# A nanobody against BamE

The starting design was a 115-residue nanobody set against the beta-barrel assembly machine subunit BamE from Nitrobacteraceae.

Target sequence: MTRARTVIRIAGAILGLTCAPHAFAQQAPPSLVDTLPRGHYVRSGLAFACVTEAAGKLSHEQFKVLEYSCLRMGPLHVGMGAAALKGELGQPSRQVDGPNGTKVWVYFFGKTNNDPYLAASIWQDKLVAIQVTGRLPEDKFGFNGIALGAAAEDVTKQLGKPMVVRPSSEPNTDLWSYQPWTFSVEISSGRVTSIRVADPKFN

Starting nanobody: EVQLVESGGGLVQAGESLRLSCAASGSGYFIVFMGWYRQPPGKQREGVAAISWQGLKTYAESVKGRFAISKANAKNTVYLQMNSLRPEDTAVYYCKVYALDHEYWGQGTQVTVSS

Computed backbone of the complex, before any changes:
């Protein structure tokens, strides 16, 4: 009961989800993105590089989409199909309409307002954004070595200083944006309270 | 294994424009991003602009609105259009390429902006 009334927040100051040209999807085989090895972002000056130990073995077509090797949160990756998402997490706790014609699948990790939740934004059967939110630590759905409850200085160590810092819609919370890269964190009282990763092609 | 050739530097008057080019060559690599750094006299090297494979662009605040980075994908070449140049833009400009988990740097090209 209490969790069902929780307002689901999607950080509005992150580069927004916009509709890309749609593709009609059905029970499809794994996409090219599904074949990518796991990678991680390395900050280099004004930019990030998505790096993977398997870089020397990637095809030319895989290199064109290499960024998706790093747009991951725990077992999930941007670009995975909704069926694969259900395979990982089961049926969502709730489904709500999101901006720009997306559907948002919400997974509550407990029954109280203190327990974290995950919001998966879906466009035409593909995962286009992943956000984990909560005031309690949670480490299954980390991004680039950062998990809910991490210290803000650990975020700076992993990703460098944010490109833009803006107040969040949450009280006493800052949004750390790394635009034009499509990931961000929210910081409250020196701790990570949300992590968002989004598809750069979903304008 | 990656070679970088910068060109387009020189001496110009304040308010004028220059266009820098950097061509990457070699085999067995894939470019993740390309960019420009500069080292002003007596100062540390600083980032100027970068462009990713997908076309995402970033700029240092000091050049935003005056400089434009672009690339020619088929030629592995990055360009820096430098408009409204100021004496403070005087520096050696270096091309940087990130490929195969490594950074590669050019030899540098001098840009001098006189008043």
């Amino acid at each position: 009961m209490t969790r069902a009334r929780t307002v689901i927040r999607i950080a509005g100051a992150i580069l927004g989800l916009t509709c890309a040209p749609h593709a009609f999807a059905q029970q499809a085989p794994p996409s090219l993105v599904d074949t990518l090895p796991r990678g991680h972002y390395v900050r280099s000056g004004l930019a990030f590089a998505c790096v993977t130990e398997a870089a020397g073995k990637l095809s030319h077509e895989q290199f064109k989409v290499l960024e998706y090797s790093c747009l991951r949160m725990g077992p999930l990756h941007v670009g995975m199909g909704a069926a694969a998402l259900k395979g990982e997490l089961g049926q969502p706790s709730r489904q709500v309409d999101g901006p720009n014609g997306t559907k948002v699948w919400v997974y509550f990790f407990g029954k109280t307002n203190n327990d974290p939740y995950l919001a998966a934004s879906i466009w035409q059967d593909k995962l286009v954004a992943i956000q984990v939110t909560g005031r309690l630590p949670e480490d299954k759905f980390g991004f680039n070595g950062i998990a809910l409850g991490a210290a803000a200085e650990d975020v700076t160590k992993q990703l460098g200083k944010p490109m833009v810092v803006r107040p969040s819609s949450e009280p006493n919370t800052d949004l750390w944006s790394y635009q034009p890269w499509t990931f961000s964190v929210e910081i409250s009282s020196g701790r990570v309270t949300s992590i968002r990763v989004a598809d750069p092609k979903f304008n | 294994e990656v070679q970088l050739v910068e060109s387009g530097g020189g001496l110009v008057q304040a308010g004028e424009s220059l266009r820098l080019s950097c061509a990457a060559s070699g085999s067995g690599y894939f470019i993740v991003f390309m960019g420009w750094y500069r080292q002003p006299p007596g100062k540390q090297r600083e980032g100027v602009a970068a462009i990713s494979w997908q076309g995402l662009k970033t700029y240092a605040e000091s050049v935003k609105g005056r400089f434009a980075i672009s690339k020619a994908n088929a030629k592995n070449t990055v360009y820096l259009q430098m408009n409204s140049l100021r004496p403070e833009d005087t520096a050696v400009y270096y091309c940087k390429v990130y490929a195969l988990d490594h950074e590669y740097w050019g030899q540098g090209t001098q840009v001098t902006v006189s008043s």

Numbering runs sequentially along each chain, without an antibody scheme. The binder's Val32 and Phe33 (CDR1) and Tyr98 and Asp101 (CDR3) lay along the target's strand residues Ser44, Ala47, Ala49 and Val51, while its Lys96 and Glu103 hydrogen-bonded to Ser44. Binder Phe30 rested on the target's helical Phe63. In CDR2, Leu56 and Thr58 met the target loop bearing Pro180 and Trp181, and Thr58 also hydrogen-bonded to the target's Leu46 backbone.

None of these binders was made or assayed; all structures and binding effects are predictions. Each candidate added mutations to the working design, the best so far, and was compared with it.

## CDR1 and CDR2 around target Phe63

The first candidate, p.Phe30Leu with p.Thr58Phe, was predicted to diminish binding. No reliable pose emerged. Phenylalanine lacks the hydroxyl with which threonine could bond to the target's Leu46 backbone, and its bulk may have crowded the neighbouring loop.

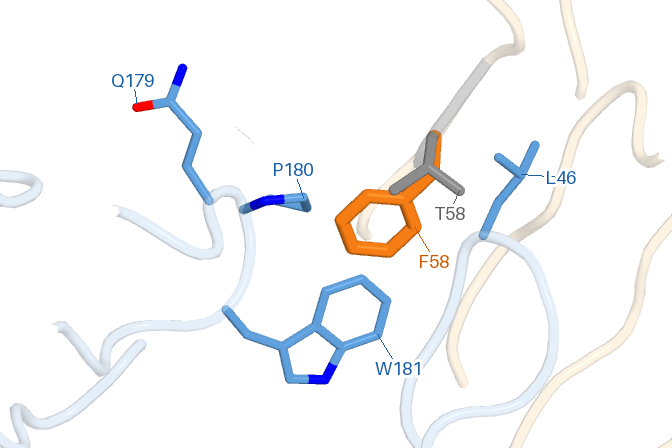
The p.Thr58Phe mutation, overlaid on the earlier pose near target Leu46, Pro180 and Trp181, with the old side chain gray, the new orange and target residues blue. Here and below, any dashes link polar atoms that lie close in one sampled model; the description keeps to bonds found in a majority of the models.

Pairing p.Phe30Leu with p.Trp53Phe left predicted binding essentially unchanged, and the starting design stayed. Leucine still touched target Phe63, while the smaller ring at 53 settled against target Phe63 and Lys64, which tryptophan had only grazed. Leucine's acceptability here cast suspicion on Phe58 in the previous candidate.

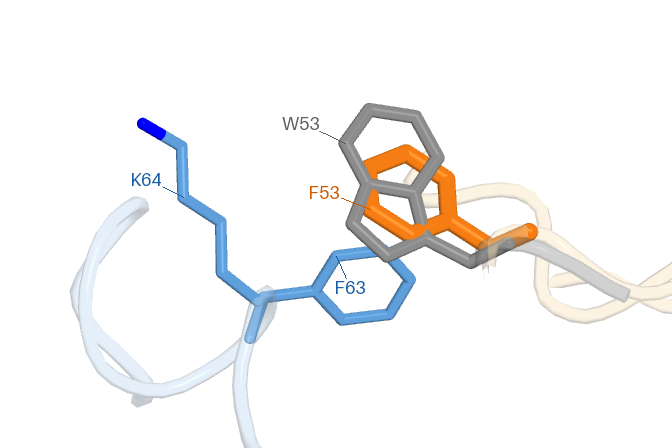
The p.Trp53Phe mutation beside target Phe63 and Lys64.

Together, p.Phe30Trp and p.Trp53Tyr were predicted to boost binding, and this became the working design. The broader indole reached target His60 as well as Phe63, and Tyr53 lay against target Phe63 and Lys64. Binder Tyr37 also gained a hydrogen bond to the target's Gly45 backbone. Better coverage of the helix may have helped.

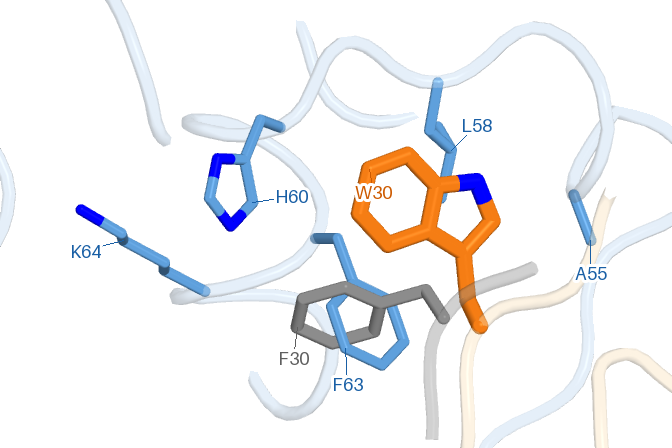
The p.Phe30Trp mutation near target His60, Phe63 and Lys64.

## The strand face and the Pro180 loop

A candidate carrying p.Trp30His, p.Gln54Leu, p.Tyr98Phe and p.Glu103Asp was predicted to diminish binding greatly. The original residues had touched the target's helix, covered its strand and bonded to its Ser44. Without a dependable model of the new complex, the loss could not be traced.

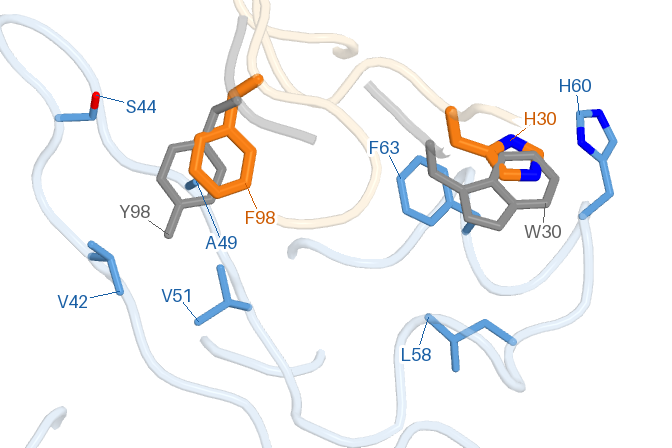
The p.Tyr98Phe and p.Trp30His mutations with target Ser44, Ala49, Val51, His60 and Phe63.

With p.Phe33Ile and p.Leu56Arg came a predicted boost in binding, and both were carried forward. Isoleucine kept the contacts with target Ala47, Phe48 and Ala49 but gave up Ser44. Arginine retained leucine's packing on target Pro180 and Trp181, reached Pro200, hydrogen-bonded to the Pro180 backbone and formed a salt bridge with Glu67. Its long stem and charged tip seemed suited to a nonpolar patch bordered by an acid, although binder Tyr53 lost touch with target Lys64.

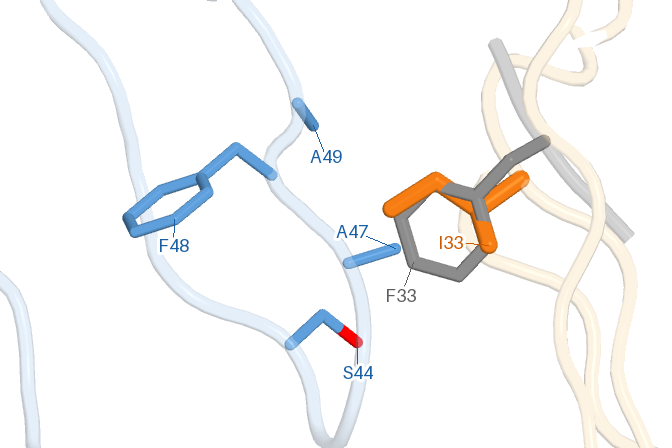
The p.Phe33Ile mutation over target Ser44, Ala47, Phe48 and Ala49.

Combining p.Ile31Val, p.Ile33Lys, p.Tyr59Lys and p.Tyr98Met was predicted to diminish binding sharply. The binder's placement became uncertain. Positions 31 and 59 had been peripheral, so likelier causes were a charge on the nonpolar strand at 33 or the missing ring at 98.

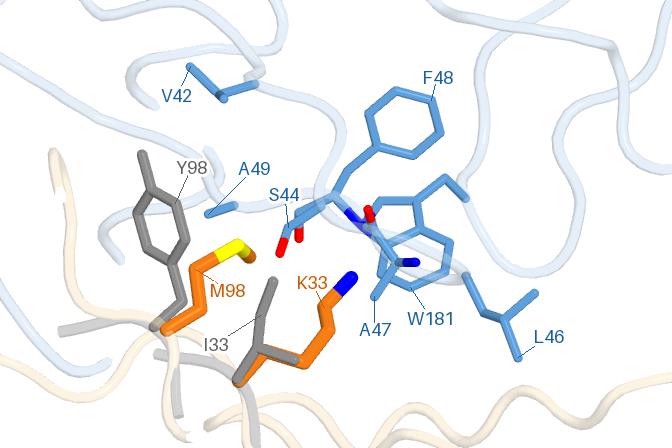
The p.Ile33Lys and p.Tyr98Met mutations, overlaid on the earlier pose near target Ser44, Ala47, Phe48 and Ala49.

For p.Trp30Asp, p.Tyr59His, p.Tyr98Trp and p.Leu100Val, the prediction was also greatly diminished binding. Asp30 still met target Phe63, and His59 remained marginal. Trp98 extended to target Val42, and Val100 closed on target Val51 and Ala55, but binder Glu103 lost its bond to target Ser44. The added packing may not have repaid that loss or the cost of placing a carboxylate against an aromatic ring.

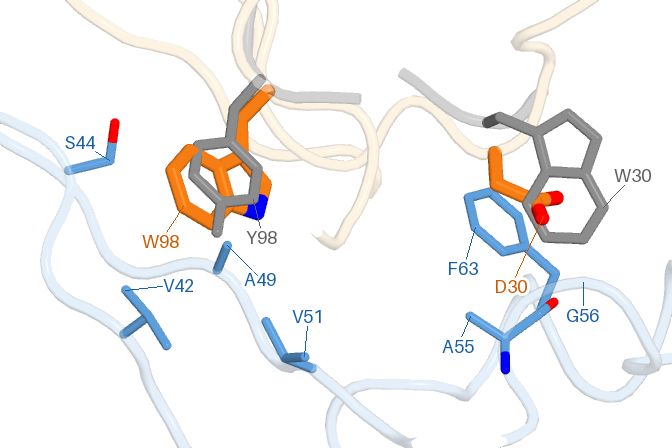
The p.Tyr98Trp and p.Trp30Asp mutations with target Val42, Ser44, Ala49, Val51 and Phe63.

The pair p.Ile33Phe and p.Arg56Ile was predicted to diminish binding severely. Phe33 recovered target Ser44, and binder Tyr53 regained target Lys64. Ile56 still lay on target Pro180 and Trp181, but could supply neither the Glu67 salt bridge nor the backbone hydrogen bond, a plausible source of the loss.

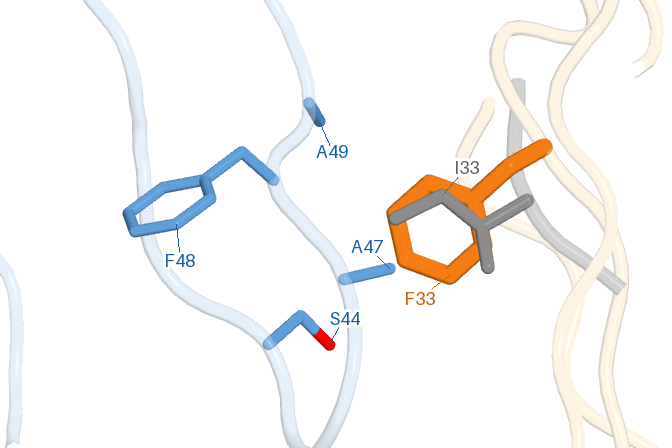
The p.Ile33Phe mutation beside target Ser44, Ala47, Phe48 and Ala49.

When p.Ile33Phe was joined by p.Trp30His instead, binding was predicted to diminish, though less steeply. His30 kept target Phe63, while Phe33 traded target Ala49 for Ser44. The milder loss with Arg56 intact supported a role for the arginine, without isolating it.

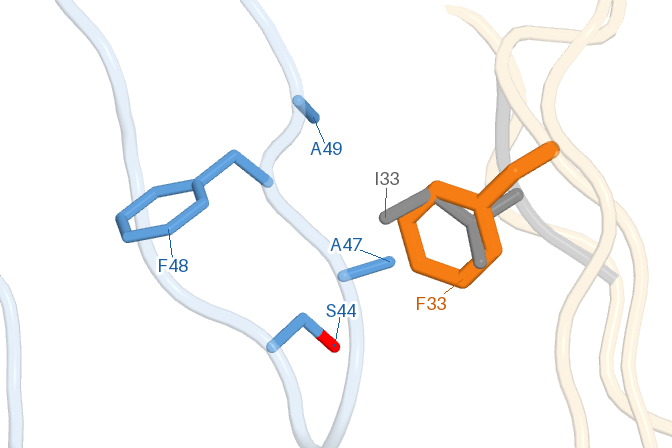
The p.Ile33Phe mutation against the target strand at Ser44, Ala47, Phe48 and Ala49.

The mutations p.Trp30Asn and p.Ile33Val made little difference to predicted binding and were not kept. Asn30 stayed on target Phe63, and valine held target Ala47 and Ala49 but not Phe48. Position 30 apparently needed no large ring. Binder Glu103 again lost target Ser44, so that bond alone seemed unlikely to explain the earlier steep drop.

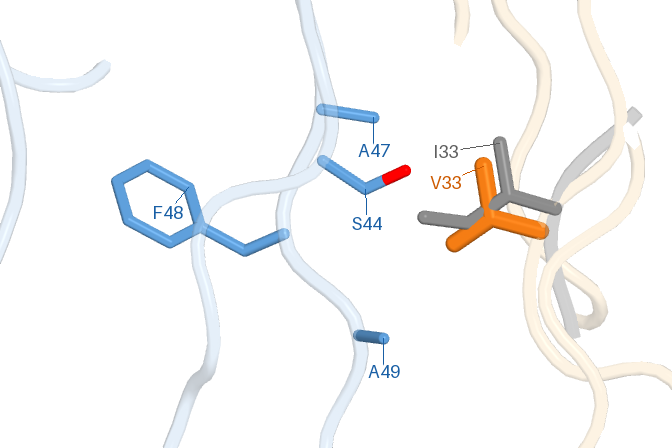
The p.Ile33Val mutation over target Ala47, Phe48 and Ala49.

Introducing p.Trp30Asn, p.Gln54Leu, p.Asp101Arg and p.Glu103Asp was predicted to diminish binding. Asn30 now only brushed target Phe63, and Asp103 preserved the bond to target Ser44. Arg101 skimmed target Thr52 and Glu53, where aspartate had made no lasting contact. Leu54 pressed on target Glu67, perhaps a poor neighbour for a hydrocarbon, but the contacts gave no clear cause.

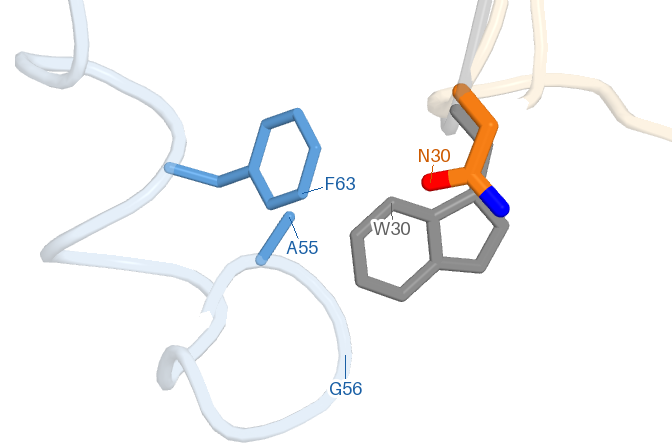
The p.Trp30Asn mutation near target Ala55, Gly56 and Phe63.

Binding was predicted to diminish markedly with p.Ile33Pro and p.Arg56Ser. The model gave no trustworthy arrangement. Serine was presumably too short to span target Glu67 and Pro180 as arginine had, and proline may have distorted CDR1 over the strand.

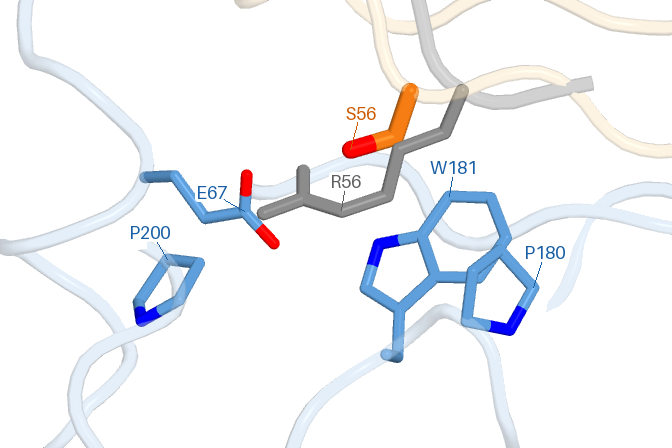
The p.Arg56Ser mutation with target Glu67, Pro180, Trp181 and Pro200.

## The residues flanking target Ala49

The candidate with p.Val32Pro and p.Tyr98Glu was predicted to diminish binding greatly. It had no well-defined pose. Both original residues had covered target Ala49; proline restricts the backbone, and glutamate would bring a charge to a largely nonpolar surface.

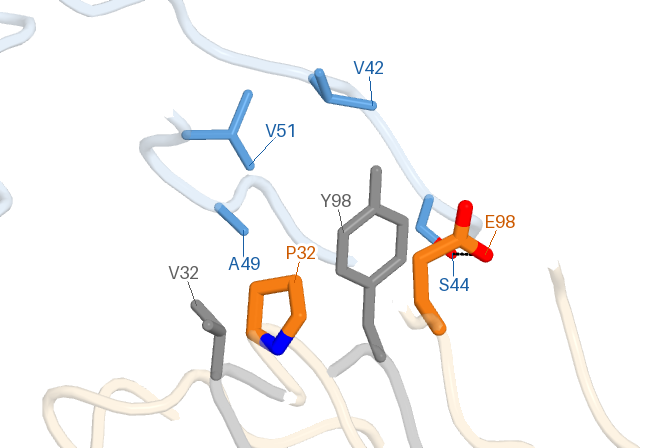
The p.Tyr98Glu and p.Val32Pro mutations near target Ser44, Ala49 and Val51.

A set of p.Val32Leu, p.Ile33Met, p.Ala50Tyr and p.Tyr98Phe likewise gave strongly diminished predicted binding. Leu32 added target Phe63, and Tyr50 covered target Gly45, Leu46 and Ala47, bonding to the Leu46 backbone where alanine had scarcely reached. However, Met33 retained only target Ala47, and Phe98 lost target Ser44. The bulk at 50 may have disturbed the fit along the strand.

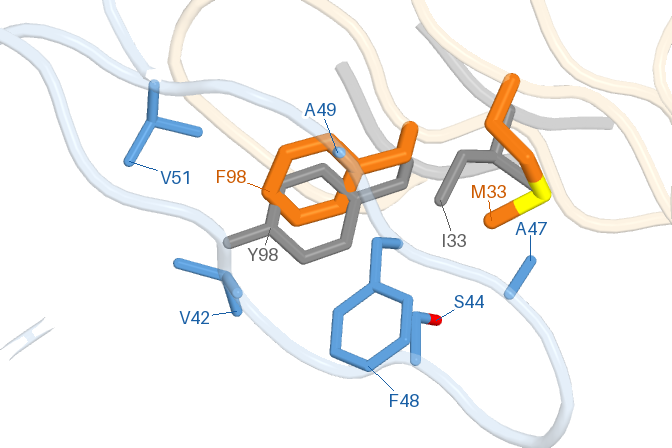
The p.Tyr98Phe and p.Ile33Met mutations with target Ser44, Ala47, Phe48, Ala49 and Val51.

The combination of p.Trp30Gly, p.Val32Gln, p.Ser52Thr and p.Tyr98Phe was predicted to boost binding greatly and became the working design. Gln32 kept target Ala49, reached Phe63 and Leu66, and hydrogen-bonded to the Cys50 backbone, which valine's side chain could not do. Thr52 met target Trp181 more fully than serine had, and Phe98 held target Ala49 and Val51.

Gly30 hardly touched target Phe63, but binder Tyr29 now lay on target Ser59 and bonded to the backbones of Leu58 and His60. Glycine's flexibility may have let CDR1 reseat, though no single mutation could be credited.

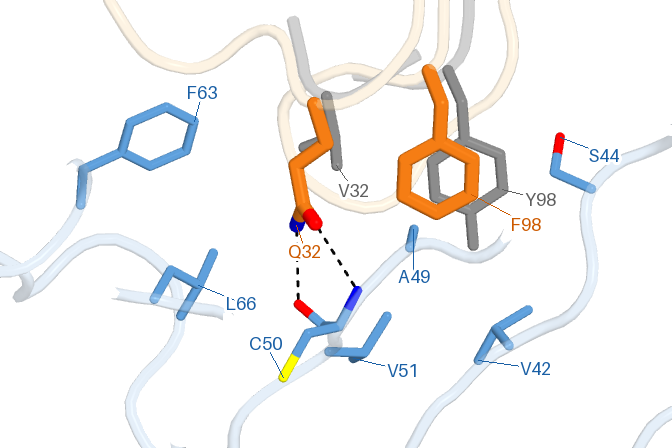
The p.Tyr98Phe and p.Val32Gln mutations with target Ala49, Cys50, Val51, Phe63 and Leu66.

Adding p.Ala50Asn and p.Phe98Val was predicted to diminish binding. Asn50 settled on target Ala47 and binder Leu100 gained target Ala55, but valine seemed too short to replace the ring over target Ala49 and Val51. Hydrogen bonds from binder Tyr29 to target His60 and binder Glu103 to target Ser44 also disappeared.

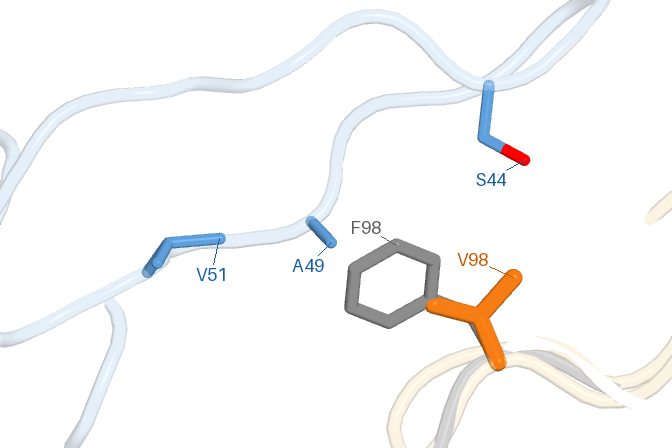
The p.Phe98Val mutation over target Ser44, Ala49 and Val51.

## The approach to the helix

With p.Tyr29Phe and p.Lys57Glu, predicted binding stayed about level, and neither was kept. Phe29 lost the backbone hydrogen bonds but still rested on target Ser59, His60 and Phe63. Glu57 only grazed target Pro180, where lysine had had no stable partner. The ring at 29 therefore appeared to matter more than its hydroxyl.

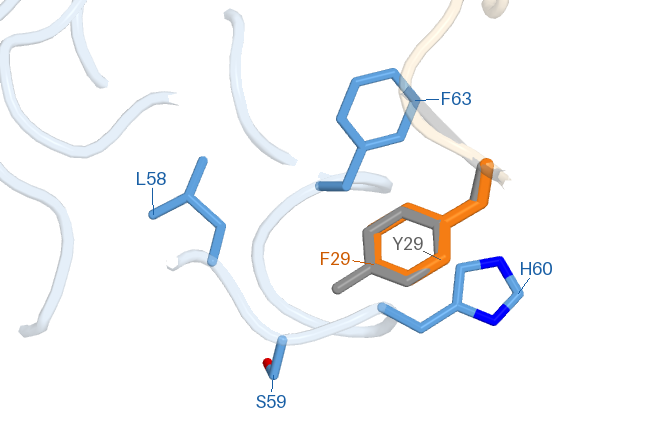
The p.Tyr29Phe mutation beside target Leu58, Ser59, His60 and Phe63.

## The interface as a whole

The best design carried p.Phe30Gly, p.Val32Gln, p.Phe33Ile, p.Ser52Thr, p.Trp53Tyr, p.Leu56Arg and p.Tyr98Phe. It was predicted to bind far better than the start, through a confidently modelled interface.

Final nanobody: EVQLVESGGGLVQAGESLRLSCAASGSGYGIQIMGWYRQPPGKQREGVAAITYQGRKTYAESVKGRFAISKANAKNTVYLQMNSLRPEDTAVYYCKVFALDHEYWGQGTQVTVSS

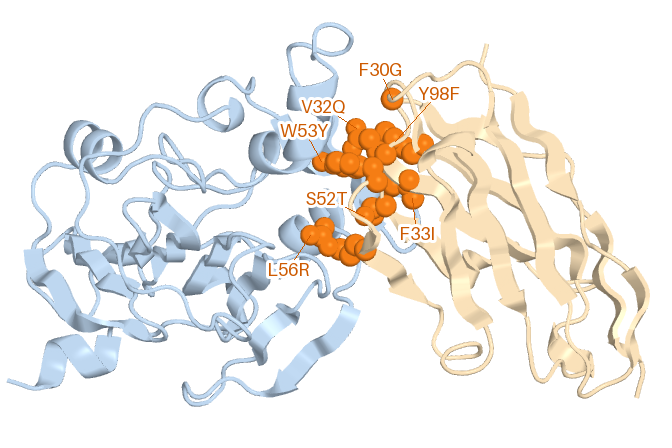
The whole final complex, with the target pale blue, the binder pale orange and side chains that differ from the start as orange spheres.

Along the target's strand, the predictions favored a branched nonpolar residue at binder position 33, phenylalanine or tyrosine at 98, and glutamine at 32 to reach the target's Cys50 backbone. Binder Lys96 and Glu103 supplied hydrogen bonds to target Ser44.

Around the helix, they favored aromatic rings at binder positions 29 and 53, with Gln54 bonding to target Glu67; position 30 could be as small as glycine. At the Pro180 loop, they favored binder Arg56 bridging to target Glu67, with threonines at 52 and 58 against target Trp181.

The predictions disfavored candidates with charges at binder positions 30, 33 or 98, proline at 32 or 33, bulky rings at 50 or 58, or no arginine at 56 once it had been gained. Because the mutations came in groups, each preference remained an inference.